The design described here was a 64-residue minibinder aimed at a BadM/Rrf2 family transcriptional regulator from Bacillota, of which the modelled sequence may be a single domain. Proteins of this family typically bind DNA and regulate transcription.

The target sequence was: MKISTKGRYGLTIMIALAKKQGEGPIPLKNIAKDHDLSEHYLEQLIAPLRNAGLVKSIRGAYGGYILARDAENITAGDIIRVLEGPISPVEVLEDEEPAKRELWIKIRDAVKEVLDTTTLQYLADYEGDNAQDAYMFYI

The starting design was: NFYLSEPEYLKILQEKFDAEVEELEKKKENGEISEEEYEELIKALADKSFEIADKITEAFAANQ

Folding the sequences together gives this model.
């Protein structure tokens, strides 16, 4: 499966919101500044995330965006489906050999399991290069 | 043969999109296009920009 630039930027938005969950609405300009991304670009990504009920907008002087629910209750799979559509790393052809079809389905299911068991909270808590005990890579 | 890095190409692409958005905002403000036309045009420009971004990323991945 190839994750598009939309998917990568959408995850960036969601992780940024999760890292600041509980701090009130986050202006998109702050996310854009922190990640050196265009605000207009991010606005086009936020619309489908809001429409799917993953993000809420808050109006007013201290307005911005917040997660629509706890980051523990949002998965990478939820986000990817909104931005990329159904999780399908290998196209399963209708008339393919049964053995090959079974292999492709196993690969799809393995990818779905990784994405659906990876919470947004886990992604937000990942310390990266600054944490010795978090020296693991994940999708 | 890349004259710029992947992040630099992606940045230029975003700057072009931002400039196009500014032009459409002016057209909306002066009445040349409606709010609905503006939203449709912005979405179309963004979709095109994301497609180009994917091609840039793919080109850099193929060269590794």
């Amino acid at each position: 499966m190839k994750i598009s630039t939309k998917g990568r930027y959408g995850l960036t938005i969601m992780i940024a919101l999760a890292k600041k969950q509980g701090e009130g609405p986050i202006p998109l300009k702050n996310i854009a500044k922190d990640h050196d991304l265009s605000e207009h670009y991010l606005e086009q990504l936020i619309a489908p995330l809001r429409n799917a009920g993953l993000v809420k907008s808050i109006r007013g002087a201290y307005g911005g965006y917040i997660l629509a629910r706890d980051a523990e209750n949002i998965t990478a799979g939820d986000i990817i489906r909104v931005l990329e559509g159904p999780i399908s790393p290998v196209e399963v052809l209708e008339d393919e050999e049964p053995a090959k079809r079974e292999l492709w389905i196993k690969i799809r299911d393995a990818v779905k399991e990784v994405l659906d068991t990876t919470t947004l909270q886990y992604l937000a808590d990942y310390e990266g290069d600054n944490a010795q005990d978090a020296y693991m890579f994940y999708i | 043969n890349f004259y710029l890095s992947e992040p630099e190409y992606l940045k230029i692409l975003q700057e072009k999109f931002d400039a196009e958005v500014e032009e459409l905002e002016k057209k909306k403000e002066n009445g040349e296009i409606s709010e609905e036309e503006y939203e449709e045009l912005i979405k179309a420009l963004a979709d095109k920009s994301f497609e180009i971004a994917d091609k840039i990323t793919e080109a850099f991945a193929a060269n590794q």

In the predicted complex, two binder helices lay across a patch built from two target helices and adjoining loops. On the first binder helix, Lys11 formed a salt bridge with target Asp36. Gln14 hydrogen-bonded to target Tyr9 and to the backbone of Ser38, and also packed against Leu37, Ser38 and Tyr41. Phe17 lay against target His40 and Tyr41, Asp18 hydrogen-bonded to Ser38 and touched His40, and Val21 met His40 as well. On the second helix, Ile42 and Ala46 rested on target Gln44, while Ser49 hydrogen-bonded to Tyr41. Phe50 covered Lys6, Tyr9, Tyr41 and Leu45. Ala53 sat on Thr5, Asp54 hydrogen-bonded to Thr5 and touched Ser4, and Glu58 paired with Lys2. Structures and outcomes alike were computed: a prediction model's assessment of the interface, not a laboratory assay, decided how each candidate fared. Each was compared with the working design, the best found up to that point.

The first candidate carried p.Asn1Gln/p.Phe2Leu. The calculation ranked it about level with the working design, which was kept. Both residues lay in the loop before the first helix, and neither the old nor the new side chains made a steady contact with the target. This probably explains the small effect.

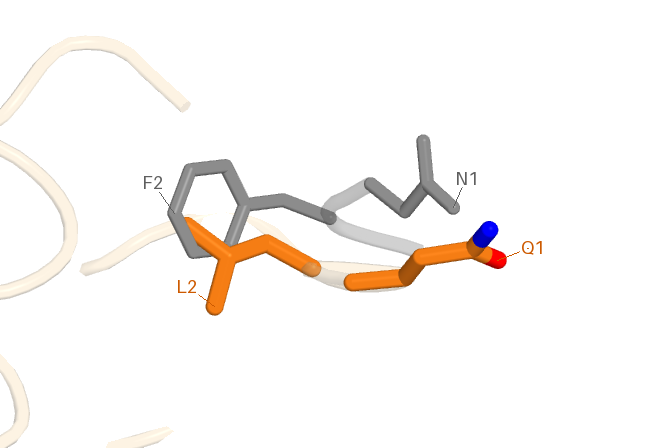
Close-up of p.Asn1Gln/p.Phe2Leu, with old side chains in gray and new ones in orange; no target residue, which would be blue, is close enough to be drawn. The close-ups each come from a single predicted structure, whose polar contacts are dashed; some don't hold up in repeat predictions, and the text doesn't count them.

The next candidate combined p.Lys11Leu/p.Asp54Pro. It was strongly disfavored by the calculation, and the working design stood. Lys11 had paired with target Asp36, and Asp54 had hydrogen-bonded to Thr5. Leucine carries no charge to offer Asp36, and proline tends to disrupt a helix, so either change could have done the damage. The new complex was not placed reliably enough to show which.

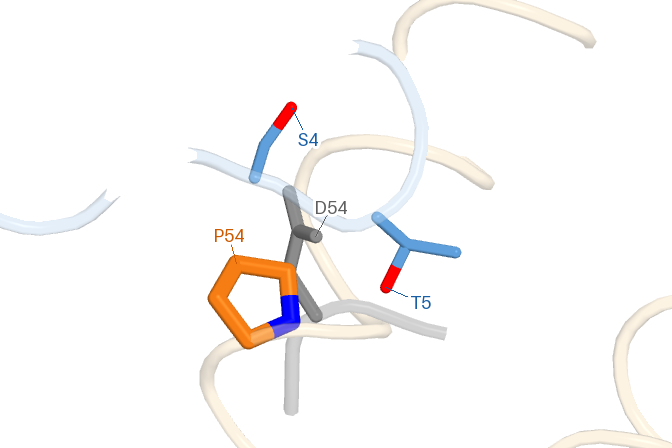
Close-up of p.Asp54Pro near target Ser4 and Thr5.

A third candidate tested p.Phe17Gln/p.Glu58Asp. It was predicted to bind more weakly than the working design and was set aside. Phe17 had packed against target His40 and Tyr41, while Glu58 had held Lys2 through a salt bridge. Glutamine is polar and lacks an aromatic ring, which may have suited the two target rings less well. Aspartate kept the negative charge, but the pair was not separated.

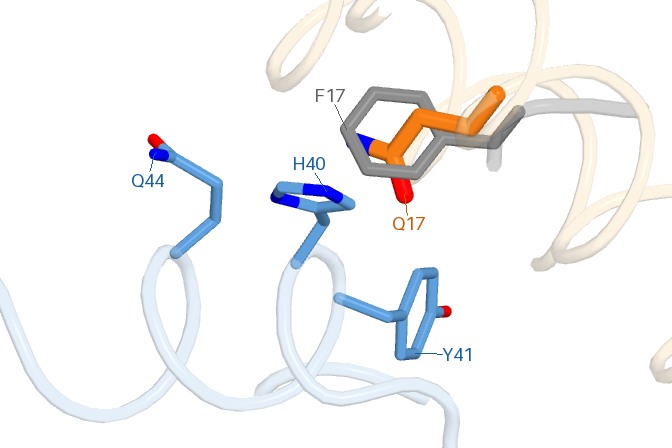
Close-up of p.Phe17Gln near target His40, Tyr41 and Gln44.

With p.Leu13Tyr/p.Phe50Met, the candidate underperformed badly in silico, and the working design was unchanged. Leu13 had only grazed target Tyr41, whereas Phe50 had covered Lys6, Tyr9, Tyr41 and Leu45. Methionine is also hydrophobic, so the loss was not obvious from the chemistry. Without a dependable pose, the contacts could not explain it.

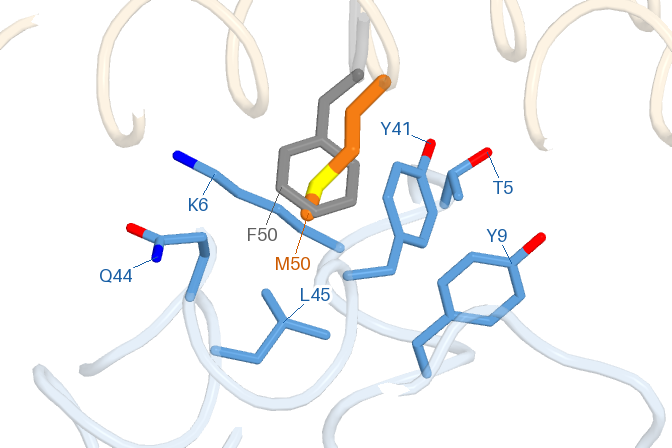
Close-up of p.Phe50Met near target Thr5, Lys6, Tyr9, Tyr41, Gln44 and Leu45.

The mutations p.Lys11Asp/p.Leu13Phe came next. By the model, this candidate was much less likely to bind than the working design, and it was not carried forward. Position 11 faced target Asp36, so replacing lysine with aspartate exchanged an attraction for a probable repulsion. The larger ring at position 13, at the edge of Tyr41, may also have contributed.

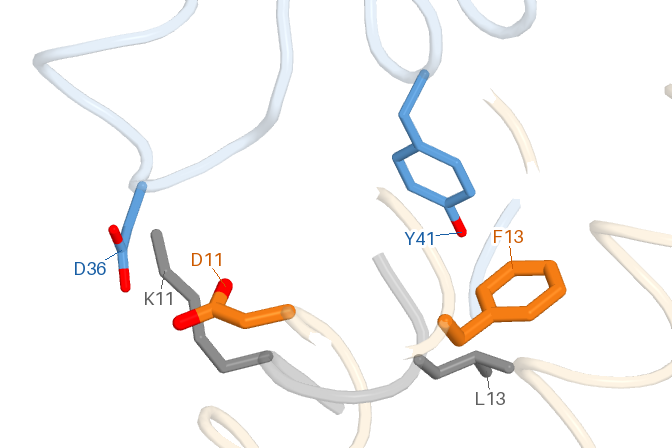
Close-up of p.Lys11Asp/p.Leu13Phe near target Asp36 and Tyr41.

In another candidate, p.Phe17His was joined to p.Ala53Arg. The pair was predicted to destabilize the complex severely, leaving the working design in place. Phe17 had lain on target His40 and Tyr41; Ala53 had packed closely against Thr5. Arginine is far larger than alanine and probably could not fit the same space, although the histidine substitution might also have been costly.

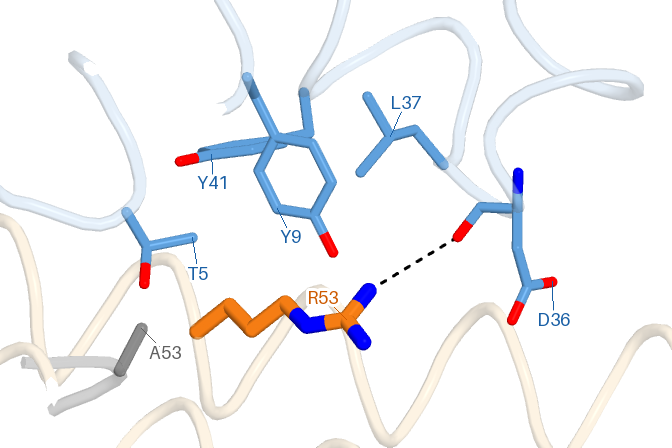
Close-up of p.Ala53Arg near target Thr5, Tyr9, Asp36, Leu37 and Tyr41.

The candidate with p.Lys43Ile/p.Ala53Ile was again far less favorable in the calculation, and the working design remained. Lys43 had just brushed target Gln44, while Ala53 had rested on Thr5. Isoleucine is uncharged but still much bulkier than alanine, so crowding at position 53 was a plausible cause. The contribution of position 43 remained unknown.

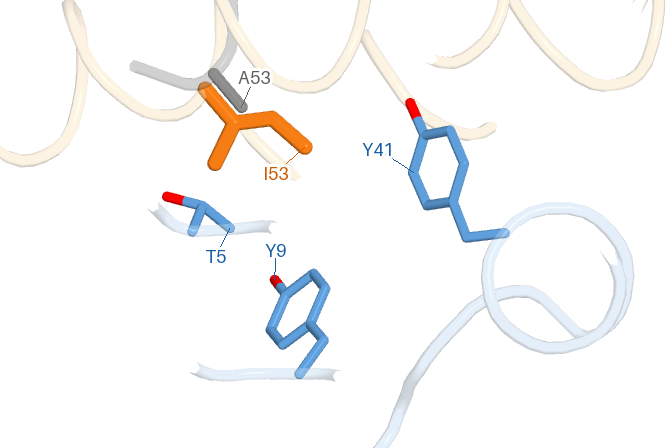
Close-up of p.Ala53Ile near target Thr5, Tyr9 and Tyr41.

Next, p.Val21Thr/p.Ser49Leu was tried. The model expected much weaker binding, and the candidate was dropped. Val21 had touched target His40, and Ser49 had both packed against and hydrogen-bonded to Tyr41. Leucine has no polar group with which to replace that hydrogen bond, a likely part of the loss, though the two mutations were made together.

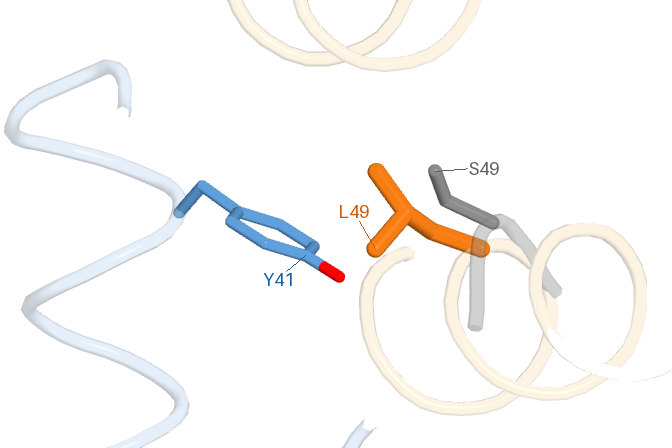
Close-up of p.Ser49Leu near target Tyr41.

The same threonine then appeared in p.Gln14Val/p.Val21Thr. This candidate underperformed the working design in silico, so the latter was retained. Here the new contacts could be read: Thr21 still packed against target His40, whereas Val14 kept only Tyr41. Gln14's hydrogen bonds to Tyr9 and the Ser38 backbone were gone, as was its packing on Leu37 and Ser38. Valine's lack of a polar group is the likelier reason for the decline.

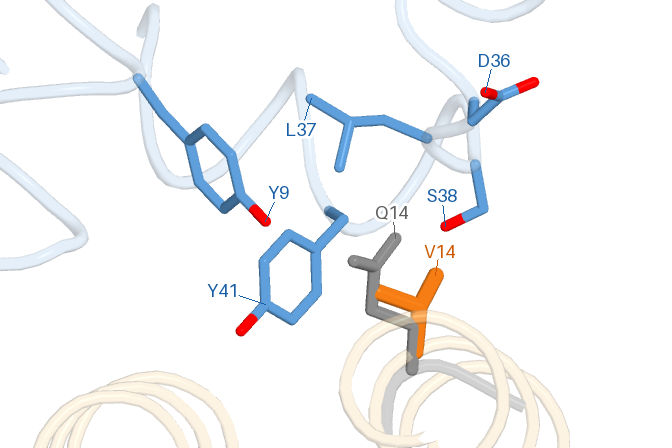
Close-up of p.Gln14Val near target Tyr9, Asp36, Leu37, Ser38 and Tyr41.

For p.Ile42Asn/p.Phe50Ile, the calculation returned a large loss, and the working design did not change. Ile42 had packed against target Gln44, and Phe50 against Lys6, Tyr9, Tyr41 and Leu45. Asparagine traded a hydrophobic surface for a polar one, which may have weakened the helix's hold. The effect of isoleucine at position 50 could not be separated from it.

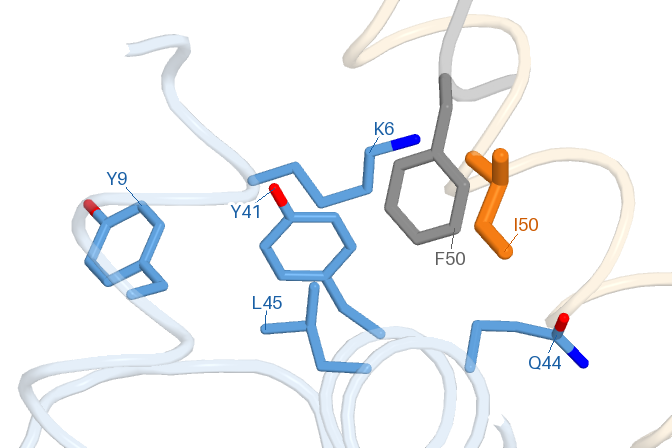
Close-up of p.Phe50Ile near target Lys6, Tyr9, Tyr41, Gln44 and Leu45.

The candidate bearing p.Ile42Val/p.Asp47Trp was favored by the calculation over the working design and replaced it. Val42 continued to pack against target Gln44. Asp47 had made no steady contact, but Trp47 lay across Lys6 and Gln44, while Asp18 lost its packing on His40. The broad aromatic surface of tryptophan probably accounted for much of the gain, though valine's share was not isolated.

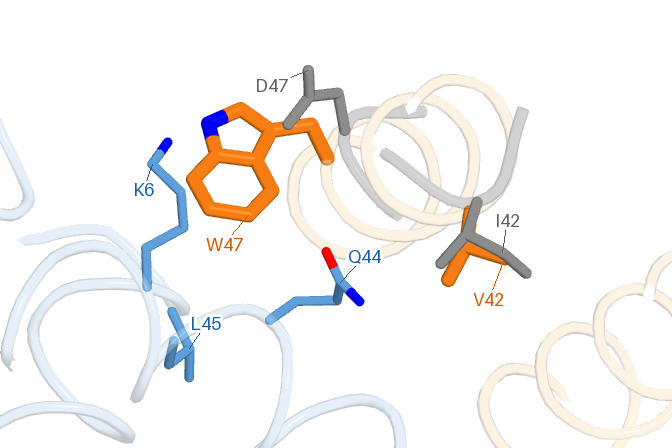
Close-up of p.Ile42Val/p.Asp47Trp near target Lys6, Gln44 and Leu45.

On this new background, p.Leu13Tyr/p.Glu58Gln was examined. It was predicted to bind far more weakly, and the working design with Val42 and Trp47 was kept. Tyr13 made no steady contact with the target, and Gln58 only skimmed Lys2, where Glu58 had formed a salt bridge. Glutamine is neutral, so the loss of that charge pairing was a reasonable partial explanation.

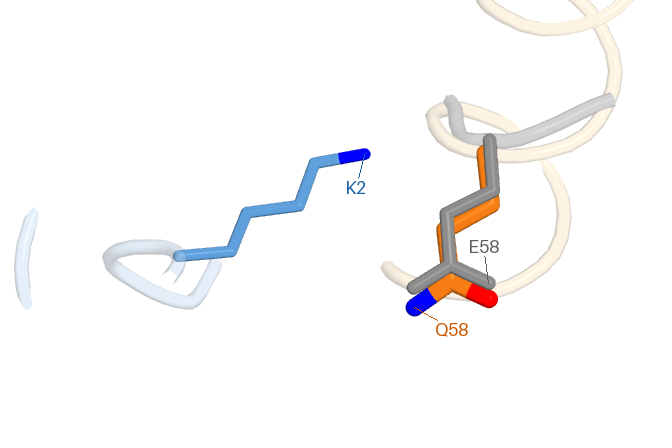
Close-up of p.Glu58Gln near target Lys2.

Then came p.Glu25Ser/p.Phe50Leu. This candidate outperformed the working design in silico and took its place. Glu25 had only skirted target His40, and Ser25 made no steady contact. Leu50 packed against Thr5, Lys6, Tyr9 and Tyr41, giving up Leu45 but gaining Thr5. Elsewhere, Gln14 gained a hydrogen bond to the Asp36 backbone and Phe17 gained packing on Ser38. Leucine's smaller hydrophobic side chain may have allowed a closer fit, but the pair was tested only together.

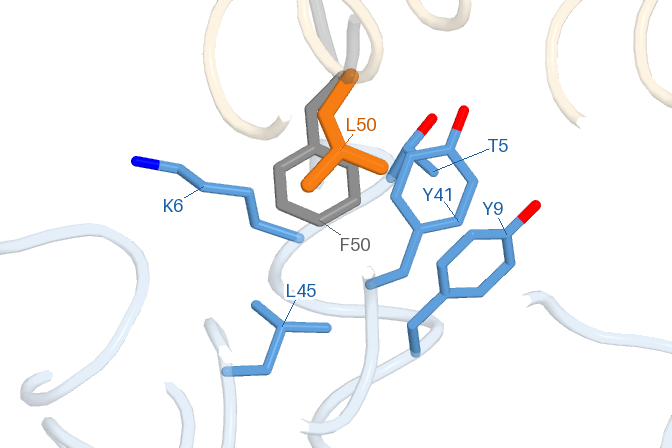
Close-up of p.Phe50Leu near target Thr5, Lys6, Tyr9, Tyr41 and Leu45.

The new leucine was itself replaced in p.Asp18Ser/p.Leu50Glu. The candidate was heavily disfavored by the calculation and was rejected. Asp18 had hydrogen-bonded to target Ser38, while Leu50 had packed against Thr5, Lys6, Tyr9 and Tyr41. Placing a charged glutamate on this largely hydrophobic contact was probably harmful, despite the nearby lysine. The serine substitution may have added to the loss.

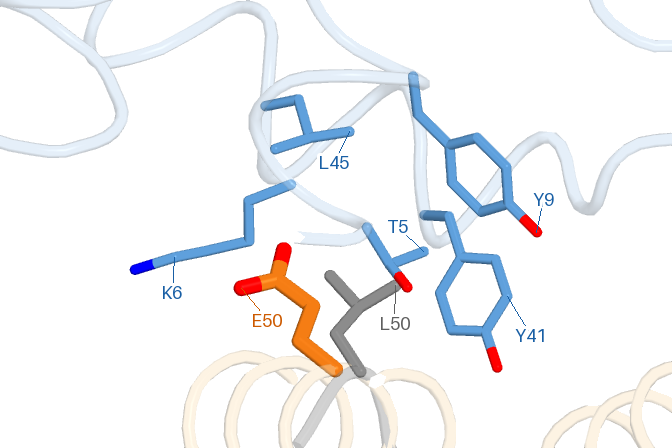
Close-up of p.Leu50Glu, laid onto the earlier design's pose, near target Thr5, Lys6, Tyr9, Tyr41 and Leu45.

A further candidate contained p.Phe17Asp/p.Ala53Leu. The model predicted a markedly destabilized complex, so the working design was left as it was. Phe17 had packed against target Ser38, His40 and Tyr41, and Ala53 against Thr5. Aspartate could not supply phenylalanine's hydrophobic ring, and leucine was larger than alanine. Either change could therefore have contributed.

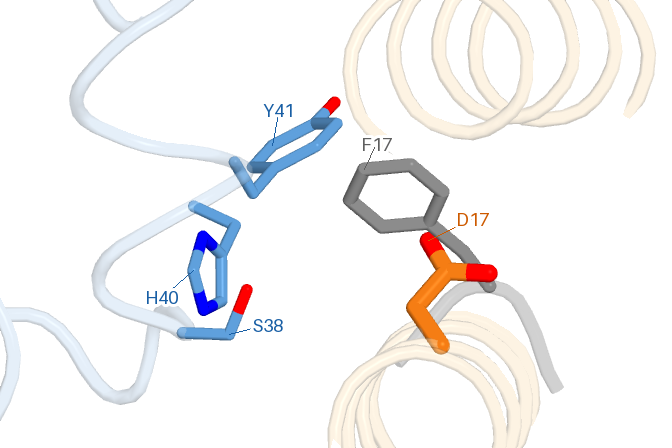
Close-up of p.Phe17Asp near target Ser38, His40 and Tyr41.

The substitution p.Trp47Leu was tested alongside p.Ala53Leu. This combination was much less likely to bind, by the model, and was not adopted. Trp47 had by then packed against target Lys6, Gln44 and Leu45, and Ala53 still lay on Thr5. Leucine offers less surface than tryptophan at position 47 but more bulk than alanine at position 53, so the loss could not be assigned to one site.

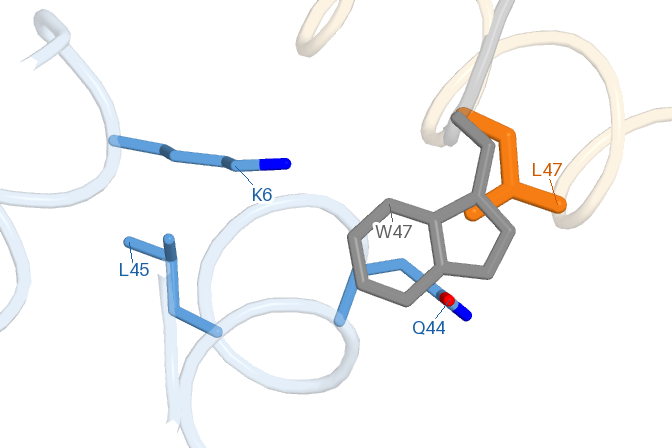
Close-up of p.Trp47Leu near target Lys6, Gln44 and Leu45.

At the end of the second helix, p.Thr57Arg/p.Glu58Asp was introduced. The candidate was predicted to bind more tightly than the working design and became the new one. Thr57 had made no steady contact, whereas Arg57 hydrogen-bonded to target Thr5, although it also brought its positive charge near Arg8. Asp58 preserved the salt bridge with Lys2. The added hydrogen bond was the clearest candidate for the gain, but the contribution of Asp58 was not tested alone.

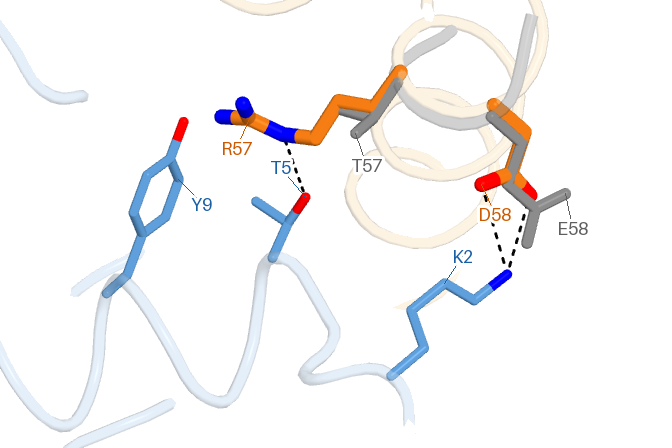
Close-up of p.Thr57Arg/p.Glu58Asp near target Lys2, Thr5 and Tyr9.

The following candidate paired p.Ala46Trp with p.Arg57His. It fell far below the working design in the calculation and was discarded. Ala46 had packed against target Gln44, and Arg57 had hydrogen-bonded to Thr5. Tryptophan was probably too large for the place held by alanine, although the loss of arginine may also have mattered.

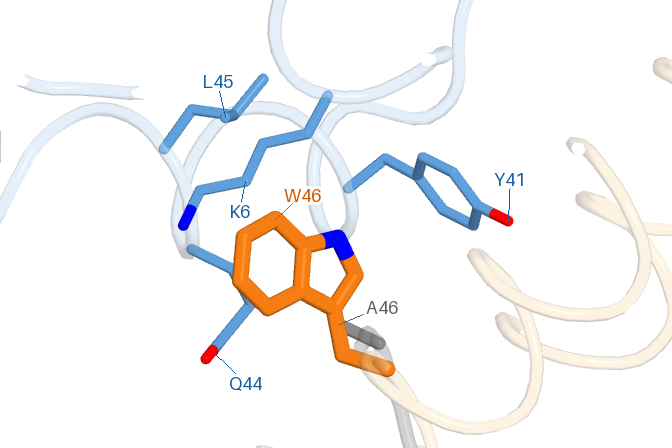
Close-up of p.Ala46Trp near target Lys6, Tyr41, Gln44 and Leu45.

Finally, p.Lys43Leu/p.Ala53Val was assessed. The complex was predicted to be greatly weakened, and the working design was retained. Lys43 had made only marginal contact with target Gln44, while Ala53 had packed against Thr5. Even valine, a modest enlargement, may have crowded position 53, but the accompanying loss of lysine's charge prevented a firm assignment.

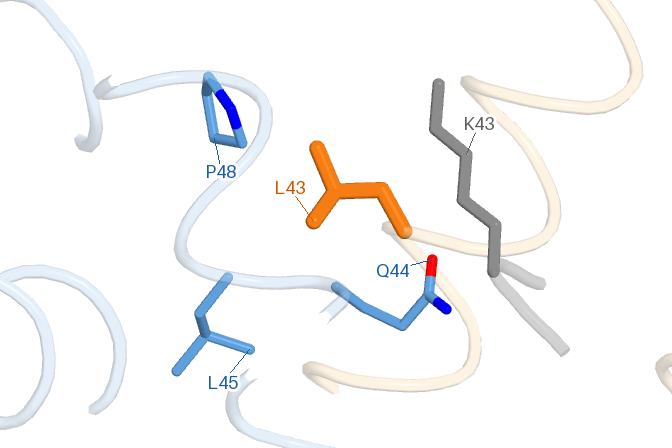
Close-up of p.Lys43Leu near target Gln44, Leu45 and Pro48.

The best design overall was therefore the one that had gained p.Thr57Arg/p.Glu58Asp, on top of p.Ile42Val/p.Asp47Trp and p.Glu25Ser/p.Phe50Leu. It was strongly favored by the calculation over the starting design, and its interface was predicted with confidence.

The final design was: NFYLSEPEYLKILQEKFDAEVEELSKKKENGEISEEEYEELVKALAWKSLEIADKIRDAFAANQ

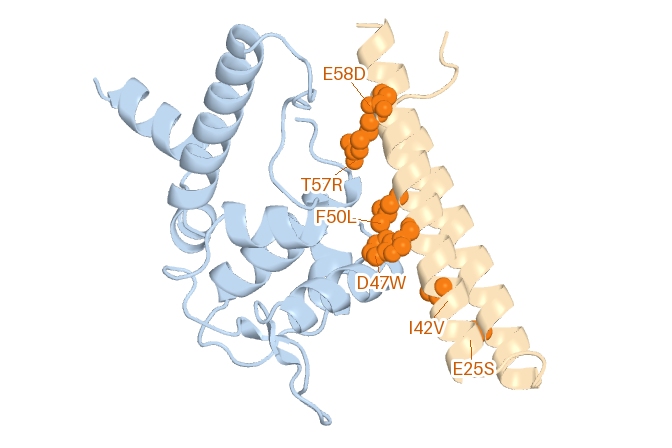
The whole final complex, with the target in pale blue, the binder in pale orange and the side chains that differ from the start shown as orange spheres.

Taken together, the predictions favored a binder that matched a mixed surface, hydrophobic and aromatic in the middle and charged toward its edges. On the first helix, Lys11 suited target Asp36, and neither a neutral nor an acidic replacement was accepted. Gln14 appeared useful for its hydrogen bonds to the backbone around Asp36 and Ser38. Phe17 suited His40 and Tyr41; glutamine, histidine and aspartate all accompanied losses there. Because p.Glu58Asp, the partner of p.Phe17Gln, was later accepted in another combination, suspicion falls more on the glutamine, though the background had changed.

On the second helix, position 50 called for a hydrophobic side chain, with leucine the one accepted in place of phenylalanine. Hydrophobicity alone was not sufficient, since candidates with methionine or isoleucine failed, and glutamate also fared badly. Trp47 added a broad contact over Lys6, Gln44 and Leu45. Ala53 was best left small: arginine, isoleucine, leucine and valine all appeared in strongly disfavored candidates, always with a second mutation. Ala46 may have a similar limit, on the evidence of one paired test. Ser49 and Asp54 supplied hydrogen bonds to Tyr41 and Thr5, and their replacements also coincided with large losses.

At the helix end, an acidic residue at position 58 suited target Lys2, with either glutamate or aspartate able to form the salt bridge, while Arg57 offered a hydrogen bond to Thr5 despite the nearby Arg8. The predictions thus favored keeping these charge pairs, filling the center with well-fitted hydrophobic groups, and avoiding bulk against Thr5, acidic residues facing Asp36 and proline within the binding helix. Most mutations were tested in pairs, so these preferences remain inferences about positions rather than measured individual effects.